Designing a small helical binder for ModE

A histidine, the only one in the target, sat midway along the helix that formed most of the binding site, with arginines toward one end and leucines and a glycine-rich loop toward the other. The target was the transcriptional regulator ModE from Alphaproteobacteria, possibly just one domain of it.

Target sequence: MARRRTAAISGDPAGEQAGPGLSIRLDPAPGLRIGPGKVRLLEEIGRNGSISAAGRALGMSYRRAWELVEDLNRGLGRPVVETAAGGAGGGGARLTRLGERVIREYRSIEAEAHAAALPRLLALLRPEEDGEPGGA

Starting binder: FDENLKVSKEELSEMIDDLYDVYLEHLGEGVAEKVAEPSFKEVEKADEEEKKVIYYFLKRLEEGAKGLQ

Modelled complex:
Amino acid sequence: MARRRTAAISGDPAGEQAGPGLSIRLDPAPGLRIGPGKVRLLEEIGRNGSISAAGRALGMSYRRAWELVEDLNRGLGRPVVETAAGGAGGGGARLTRLGERVIREYRSIEAEAHAAALPRLLALLRPEEDGEPGGA
Amino acid sequence: FDENLKVSKEELSEMIDDLYDVYLEHLGEGVAEKVAEPSFKEVEKADEEEKKVIYYFLKRLEEGAKGLQ
């Protein structure tokens, strides 16, 4: 039983960027995991209209971005992104309705989970009442 | 977690306002209200340590919300 309750929470070096909060990954089906990285990629594809441009915005190669999209398509059984030939500049991409839904559901779950956790985490950090009667 | 972090209630409220606007635009009023209302309530009664916790929660939400914009 590691009573290391708060070393990481109190600003210790471990997890410097990870202050209080949640890390959320969804496993809606066997072998399918949806975390913040895939969701951010979908958002960038919707913003940029191109898998290549979305990858650049996130600092990942086109191949890596394409693989993440294909993983989502395969796991969900339907496309989250459609590529279209013949756009200005040759080729483009856009979110399908399923792709947009994945984003909306993930961000809604994320937001609501954080809101629900906030008062509970604050309660954990609150000092106990002055001196429990100890007599126990 | 930075034990020396100092953050004002005004800064926290501004962060909540910004999040509310993003959520309202992209996820709908229900999500926006479910996030903002409890956050404002906690800010109003927060002591110095609690303000730091609220700050980090809001920062995590901000990182996610950037993707929506």

All structures and changes in binding came from computer prediction, with nothing measured at the bench. Each step edited the three-helix binder and was compared with the baseline, the best design up to then. Below, edited residues are always the binder's, and the residues they touch are the target's.

The first step put asparagine in place of Glu3, alanine in place of Glu50 and threonine in place of Gly64. Glu3 had no steady partner, Glu50 touched Leu122 and formed a salt bridge with Arg126, and Gly64's backbone hydrogen-bonded to Arg107. Computed binding was weaker. The binder could not be placed with confidence, leaving the cause uncertain.

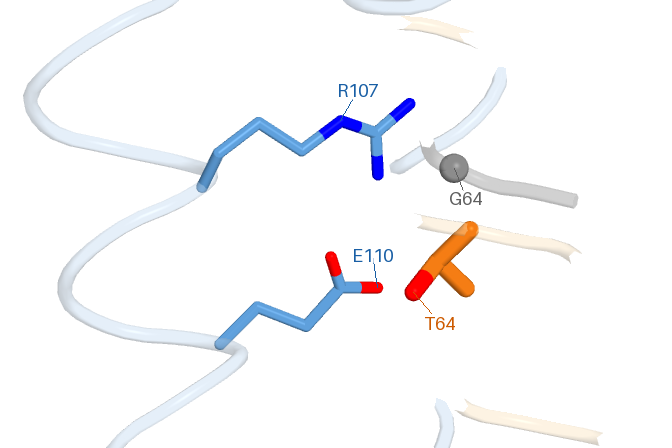
Threonine (orange) in place of binder Gly64 (gray), with target Arg107 and Glu110 (blue). Throughout, dashed lines are the polar contacts of just the one model drawn; the text counts only contacts that most of the models share.

Next came isoleucine in place of Ser39, which grazed Leu118 from the second helix, and proline in place of Gly64, the partner of Arg107. Adding both was predicted to make binding much tighter, and they entered the baseline. Ile39 rested against Leu118, and Pro64 against Arg107 and Glu110. A greasy side chain plausibly suited the leucine better than serine did, though the edits were not separated here.

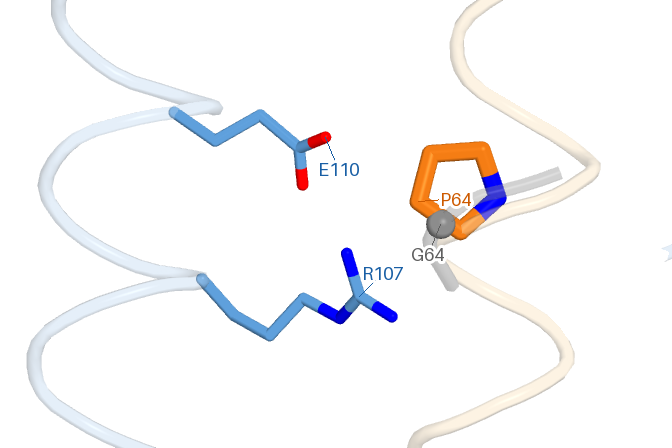
Proline in place of binder Gly64, with target Arg107 and Glu110.

Step three put methionine in place of Phe57, which lay on His114, Leu118 and Leu121. The predicted verdict was stabilizing, and the edit was kept. Met57 touched Pro20, His114 and Leu118, while the binder's Pro38 and Ile39 reached Ala115. A flexible chain may have let the helices settle better than a rigid ring allowed.

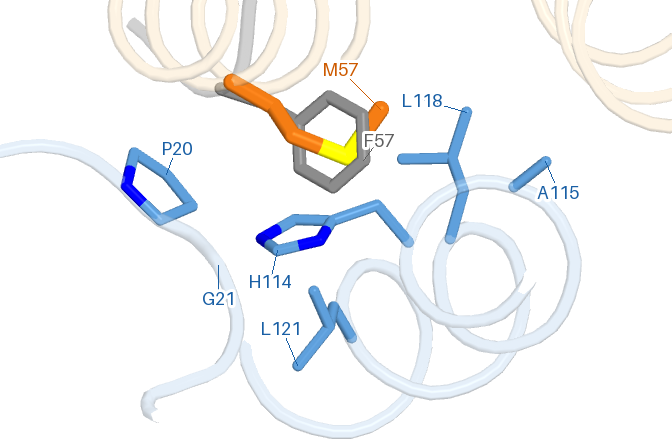
Methionine in place of binder Phe57, with target Pro20, His114 and Leu118.

Step four tried glycine in place of Pro64, which leaned on Arg107 and Glu110. Given this edit, the model expected essentially unaltered binding, and proline stayed. Glycine recovered its backbone hydrogen bond to Arg107. The tie suggested that Ile39 had supplied the earlier gain.

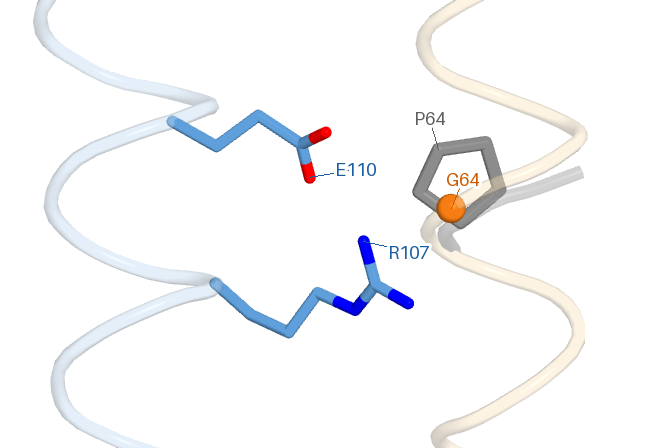
Glycine in place of binder Pro64, with target Arg107 and Glu110.

Valine in place of Pro64 then altered the same contact with Arg107 and Glu110. The computation gave weaker binding. Val64 touched only Glu110, and the binder lost a hydrogen bond to Ser23 and a salt bridge to Arg40. Branching next to the backbone, as in threonine, may have been awkward in this close approach.

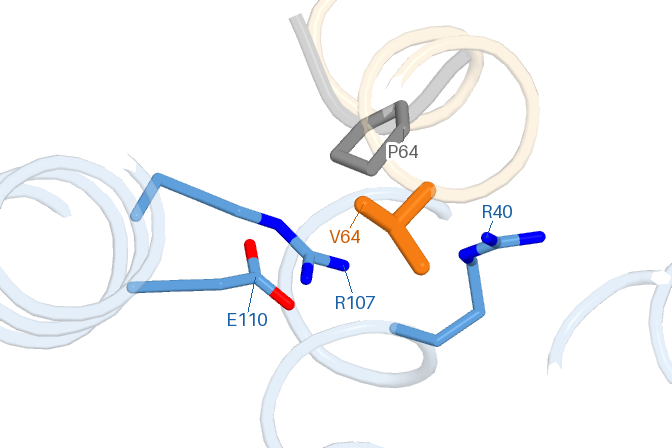
Valine in place of binder Pro64, with target Arg40, Arg107 and Glu110.

Step six combined methionine in place of Pro38, phenylalanine in place of Tyr56 and glutamine in place of Pro64. The old residues touched, respectively, Ala115, Pro20, and Arg107 with Glu110. Adding these was expected to make little difference, and none was kept. Met38 extended to Ala116, Phe56 stayed on Pro20, and Gln64 hydrogen-bonded to Glu110. Gains and losses may have cancelled.

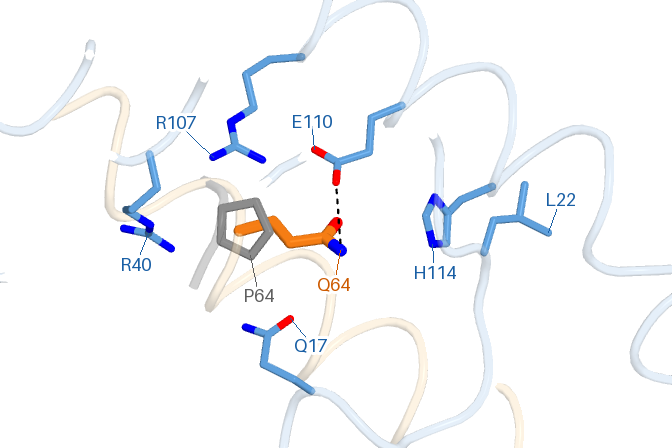
Glutamine in place of binder Pro64, with target Arg107 and Glu110.

Step seven put glutamate in place of Asp17, lysine in place of Glu44 and glycine in place of Pro64. Only the proline had steady partners, Arg107 and Glu110. The set was predicted to be stabilizing and became the baseline. The backbones of binder Gly64 and Lys66 bonded to Arg107 and Arg47, respectively. Yet glycine alone had been neutral and the other two still lacked steady partners, so contacts did not explain the gain.

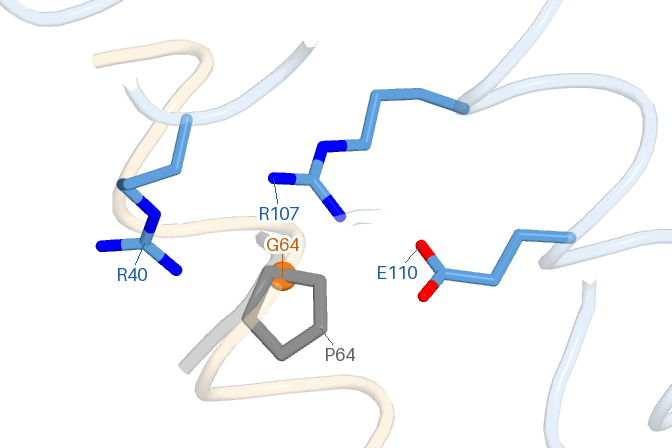
Glycine in place of binder Pro64, with target Arg40, Arg107 and Glu110.

Isoleucine in place of Leu27, which lay against Arg104 and Arg107, was paired with aspartate in place of Leu61, which covered His114. Given the pair, the model expected greatly diminished binding. Ile27 retained only Arg104, and Asp61 hydrogen-bonded to His114. The lost packing, the cost of burying a charge, or both could have been responsible.

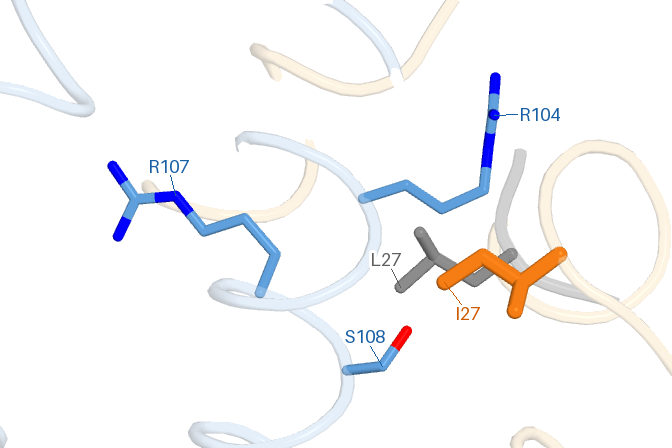
Isoleucine in place of binder Leu27, with target Arg104, Arg107 and Ser108.

Step nine put phenylalanine in place of Tyr23, glutamine in place of Glu42 and glutamate in place of Arg60. Tyr23 touched Ala111, Glu42 lay along Leu118, Pro119 and Leu122, and Arg60 hydrogen-bonded to the loop backbone at Gly19 and Leu22. Computed binding was far weaker. Phe23 and Gln42 kept their partners, but Glu60 merely brushed the loop, making it the likeliest cause.

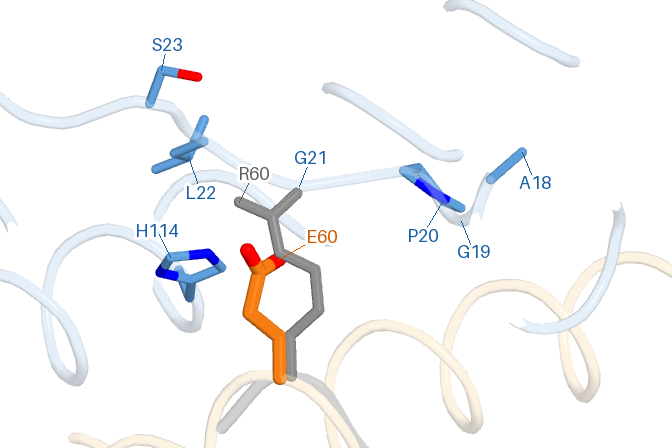
Glutamate in place of binder Arg60, with target Gly19, Gly21 and Leu22.

Leucine in place of Arg60 changed that loop-bound residue alone. This edit was predicted to make binding weaker. Leu60 touched only His114. Arginine can donate hydrogen bonds to backbone carbonyls and leucine's side chain cannot, which probably accounted for the loss.

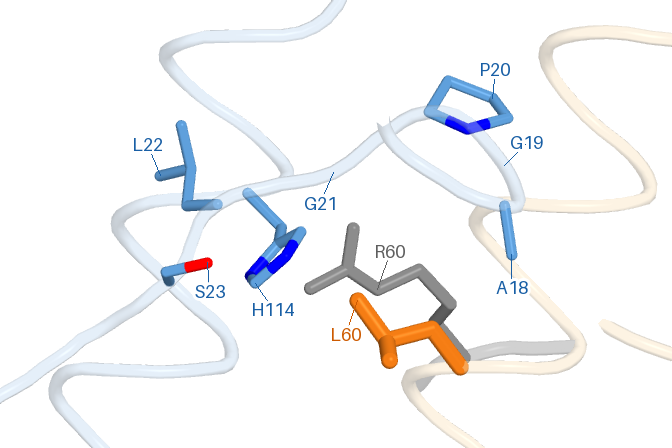
Leucine in place of binder Arg60, with target Gly19, Leu22 and His114.

Step eleven joined methionine in place of Glu50, the partner of Leu122 and Arg126, with glutamate in place of Arg60, the partner of the loop. The modelled verdict was strongly destabilizing. Met50 kept both neighbors but no salt bridge, and Glu60 bonded only to the backbone of Ala18. Two polar anchors had gone together, so their shares were unknown.

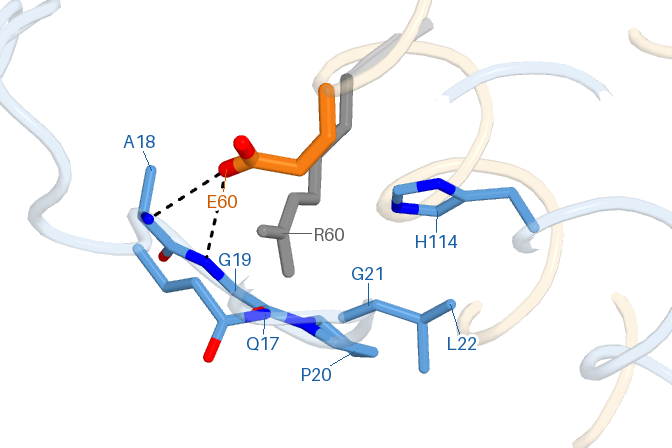
Glutamate in place of binder Arg60, with target Ala18, Gly19 and Leu22.

Step twelve put glutamate in place of Asp18, serine in place of Ile39 and phenylalanine in place of Met57. Asp18 had no steady contact, Ile39 touched Ala115 and Leu118, and Met57 touched Pro20, His114 and Leu118. Given these, the model expected much poorer binding. Glu18 remained unpartnered, Ser39 hardly reached Leu118, and Phe57 left His114. Undoing two earlier edits had probably loosened the hydrophobic center.

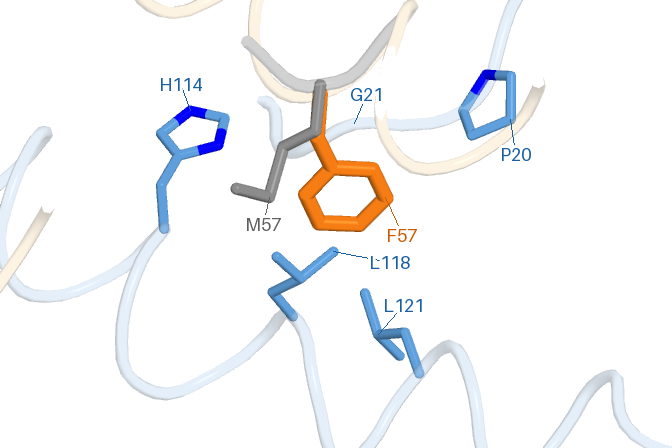
Phenylalanine in place of binder Met57, with target Pro20, His114, Leu118 and Leu121.

Methionine in place of Leu68 altered a residue resting on Arg107. Computed binding was about the same, and leucine stayed. Met68 made the same contact, suggesting that either nonpolar chain could cover the arginine's stem.

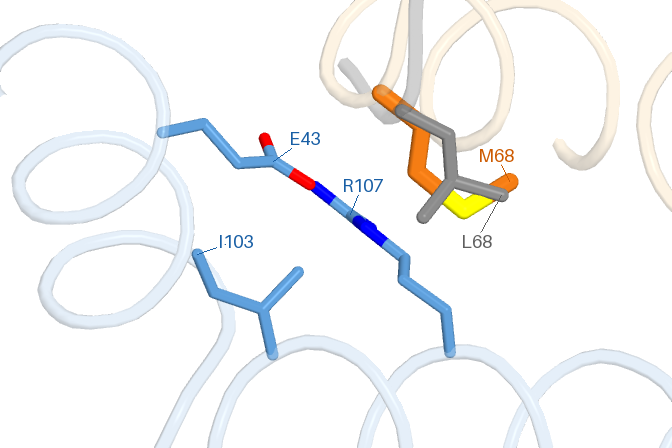
Methionine in place of binder Leu68, with target Glu43, Ile103 and Arg107.

Next was lysine in place of Gly67, whose backbone hydrogen-bonded to Arg47. Adding it was predicted to make binding far weaker. Lys67 touched Glu43 and formed a salt bridge with the target's Glu44, but brought its positive charge close to Arg47. Backbone bonds from binder positions 64, 66 and 67 all disappeared, so repulsion and bulk apparently outweighed the new ion pair.

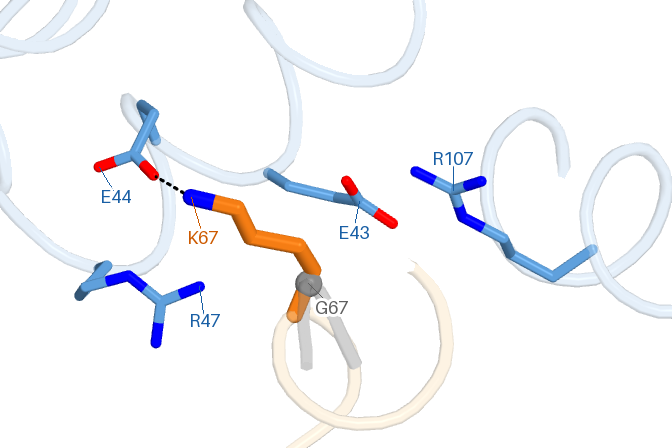
Lysine in place of binder Gly67, with target Glu43, Glu44, Arg47 and Arg107.

Step fifteen put serine in place of Glu42, which spanned Leu118, Pro119 and Leu122, and phenylalanine in place of Met57, which met Pro20, His114 and Leu118. The prediction was strongly destabilizing. Ser42 reached only Leu118, while Phe57 added Gly21 and Leu121. Serine's short reach may have compounded a poorer fit of the ring.

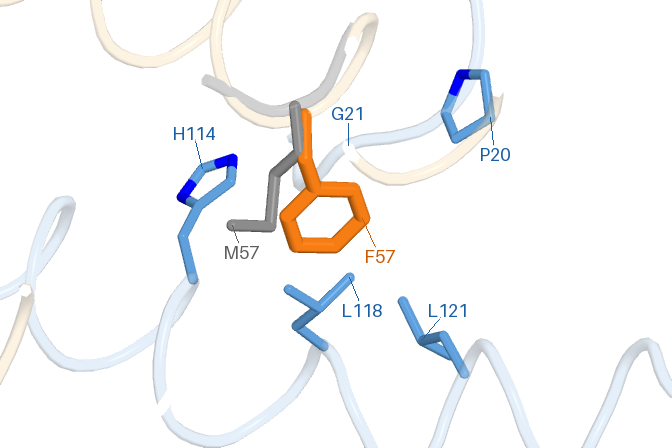
Phenylalanine in place of binder Met57, with target Pro20, Gly21, His114, Leu118 and Leu121.

Phenylalanine in place of Met57, between Pro20, His114 and Leu118, then came with leucine in place of Lys59, which had no steady partner. Given both, the model expected sharply diminished binding. Leu59 made no lasting contact, Phe57 again reached Gly21 and Leu121, and binder Pro38 left Ala115. The ring may have shifted the second helix, although an indirect effect of Leu59 remained possible.

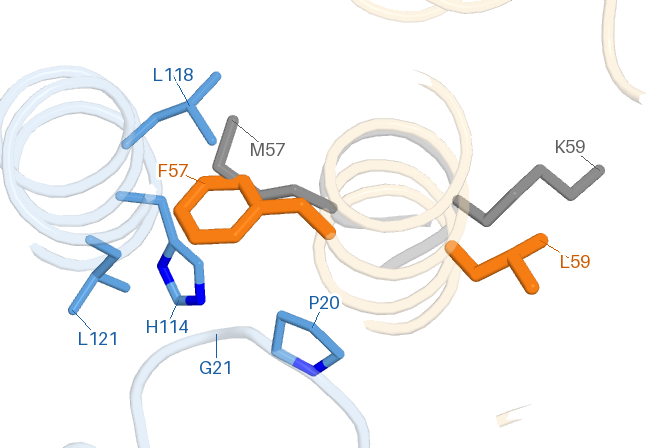
Phenylalanine in place of binder Met57 and leucine in place of Lys59, with target Pro20, His114 and Leu118.

Step seventeen tried phenylalanine in place of Leu27, the neighbor of Arg104 and Arg107. The computation showed weaker binding. Phe27 kept both and added Ser108, but binder Val31 lost Ser108 and Lys34 lost Glu112. Together with the isoleucine variant, this suggested a spot sensitive to shape.

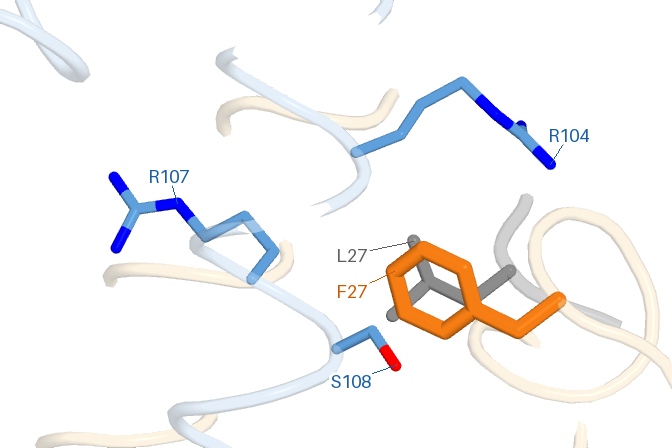
Phenylalanine in place of binder Leu27, with target Arg104, Arg107 and Ser108.

Step eighteen paired phenylalanine in place of Met57, again at Pro20, His114 and Leu118, with glutamine in place of Glu63, which lacked a steady partner. Adding them was expected to make binding weaker. Gln63 found no partner either, and Phe57 added Gly21 and Leu121. As before, the ring's extra contacts did not appear to mean a better fit.

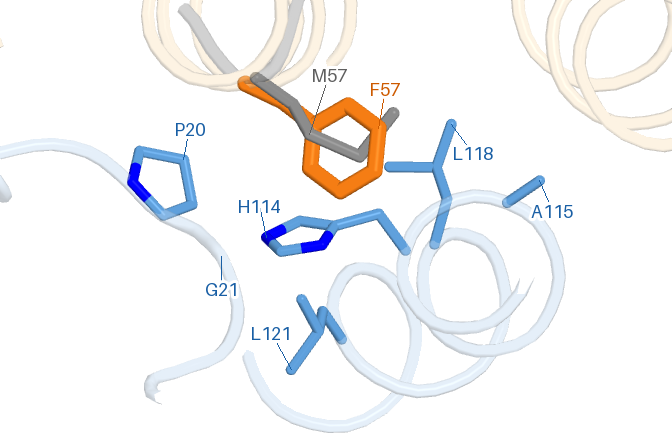
Phenylalanine in place of binder Met57, with target Pro20, His114, Leu118 and Leu121.

The best design was the baseline from step seven, with a confidently modelled interface and far tighter predicted binding than the start. It carried the new residues Glu17, Ile39, Lys44 and Met57, with glycine back at position 64.

Final binder: FDENLKVSKEELSEMIEDLYDVYLEHLGEGVAEKVAEPIFKEVKKADEEEKKVIYYMLKRLEEGAKGLQ

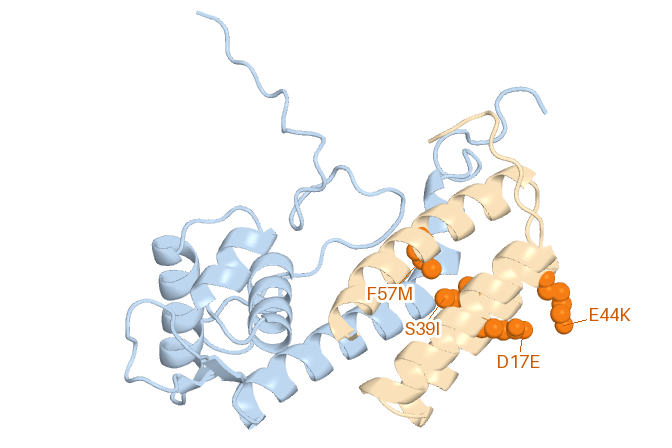
The final complex, with the target pale blue, the binder pale orange and side chains that differ from the start as orange spheres.

The predictions favored nonpolar packing around the target's His114, Ala115 and Leu118, with isoleucine at binder position 39, flexible methionine at 57 and, less certainly, leucine at 61. They favored binder Arg60 for the target's loop backbone, Leu27 against the target's Arg104 and Arg107, and Gly67 beside its Arg47. Binder position 64 accepted glycine or proline, and 68 leucine or methionine. A long side chain at 42 and the salt bridge from binder Glu50 to target Arg126 looked useful, but were only changed alongside other edits. The predictions argued against phenylalanine at 27 or 57, valine at 64, lysine at 67, and leucine or glutamate at 60.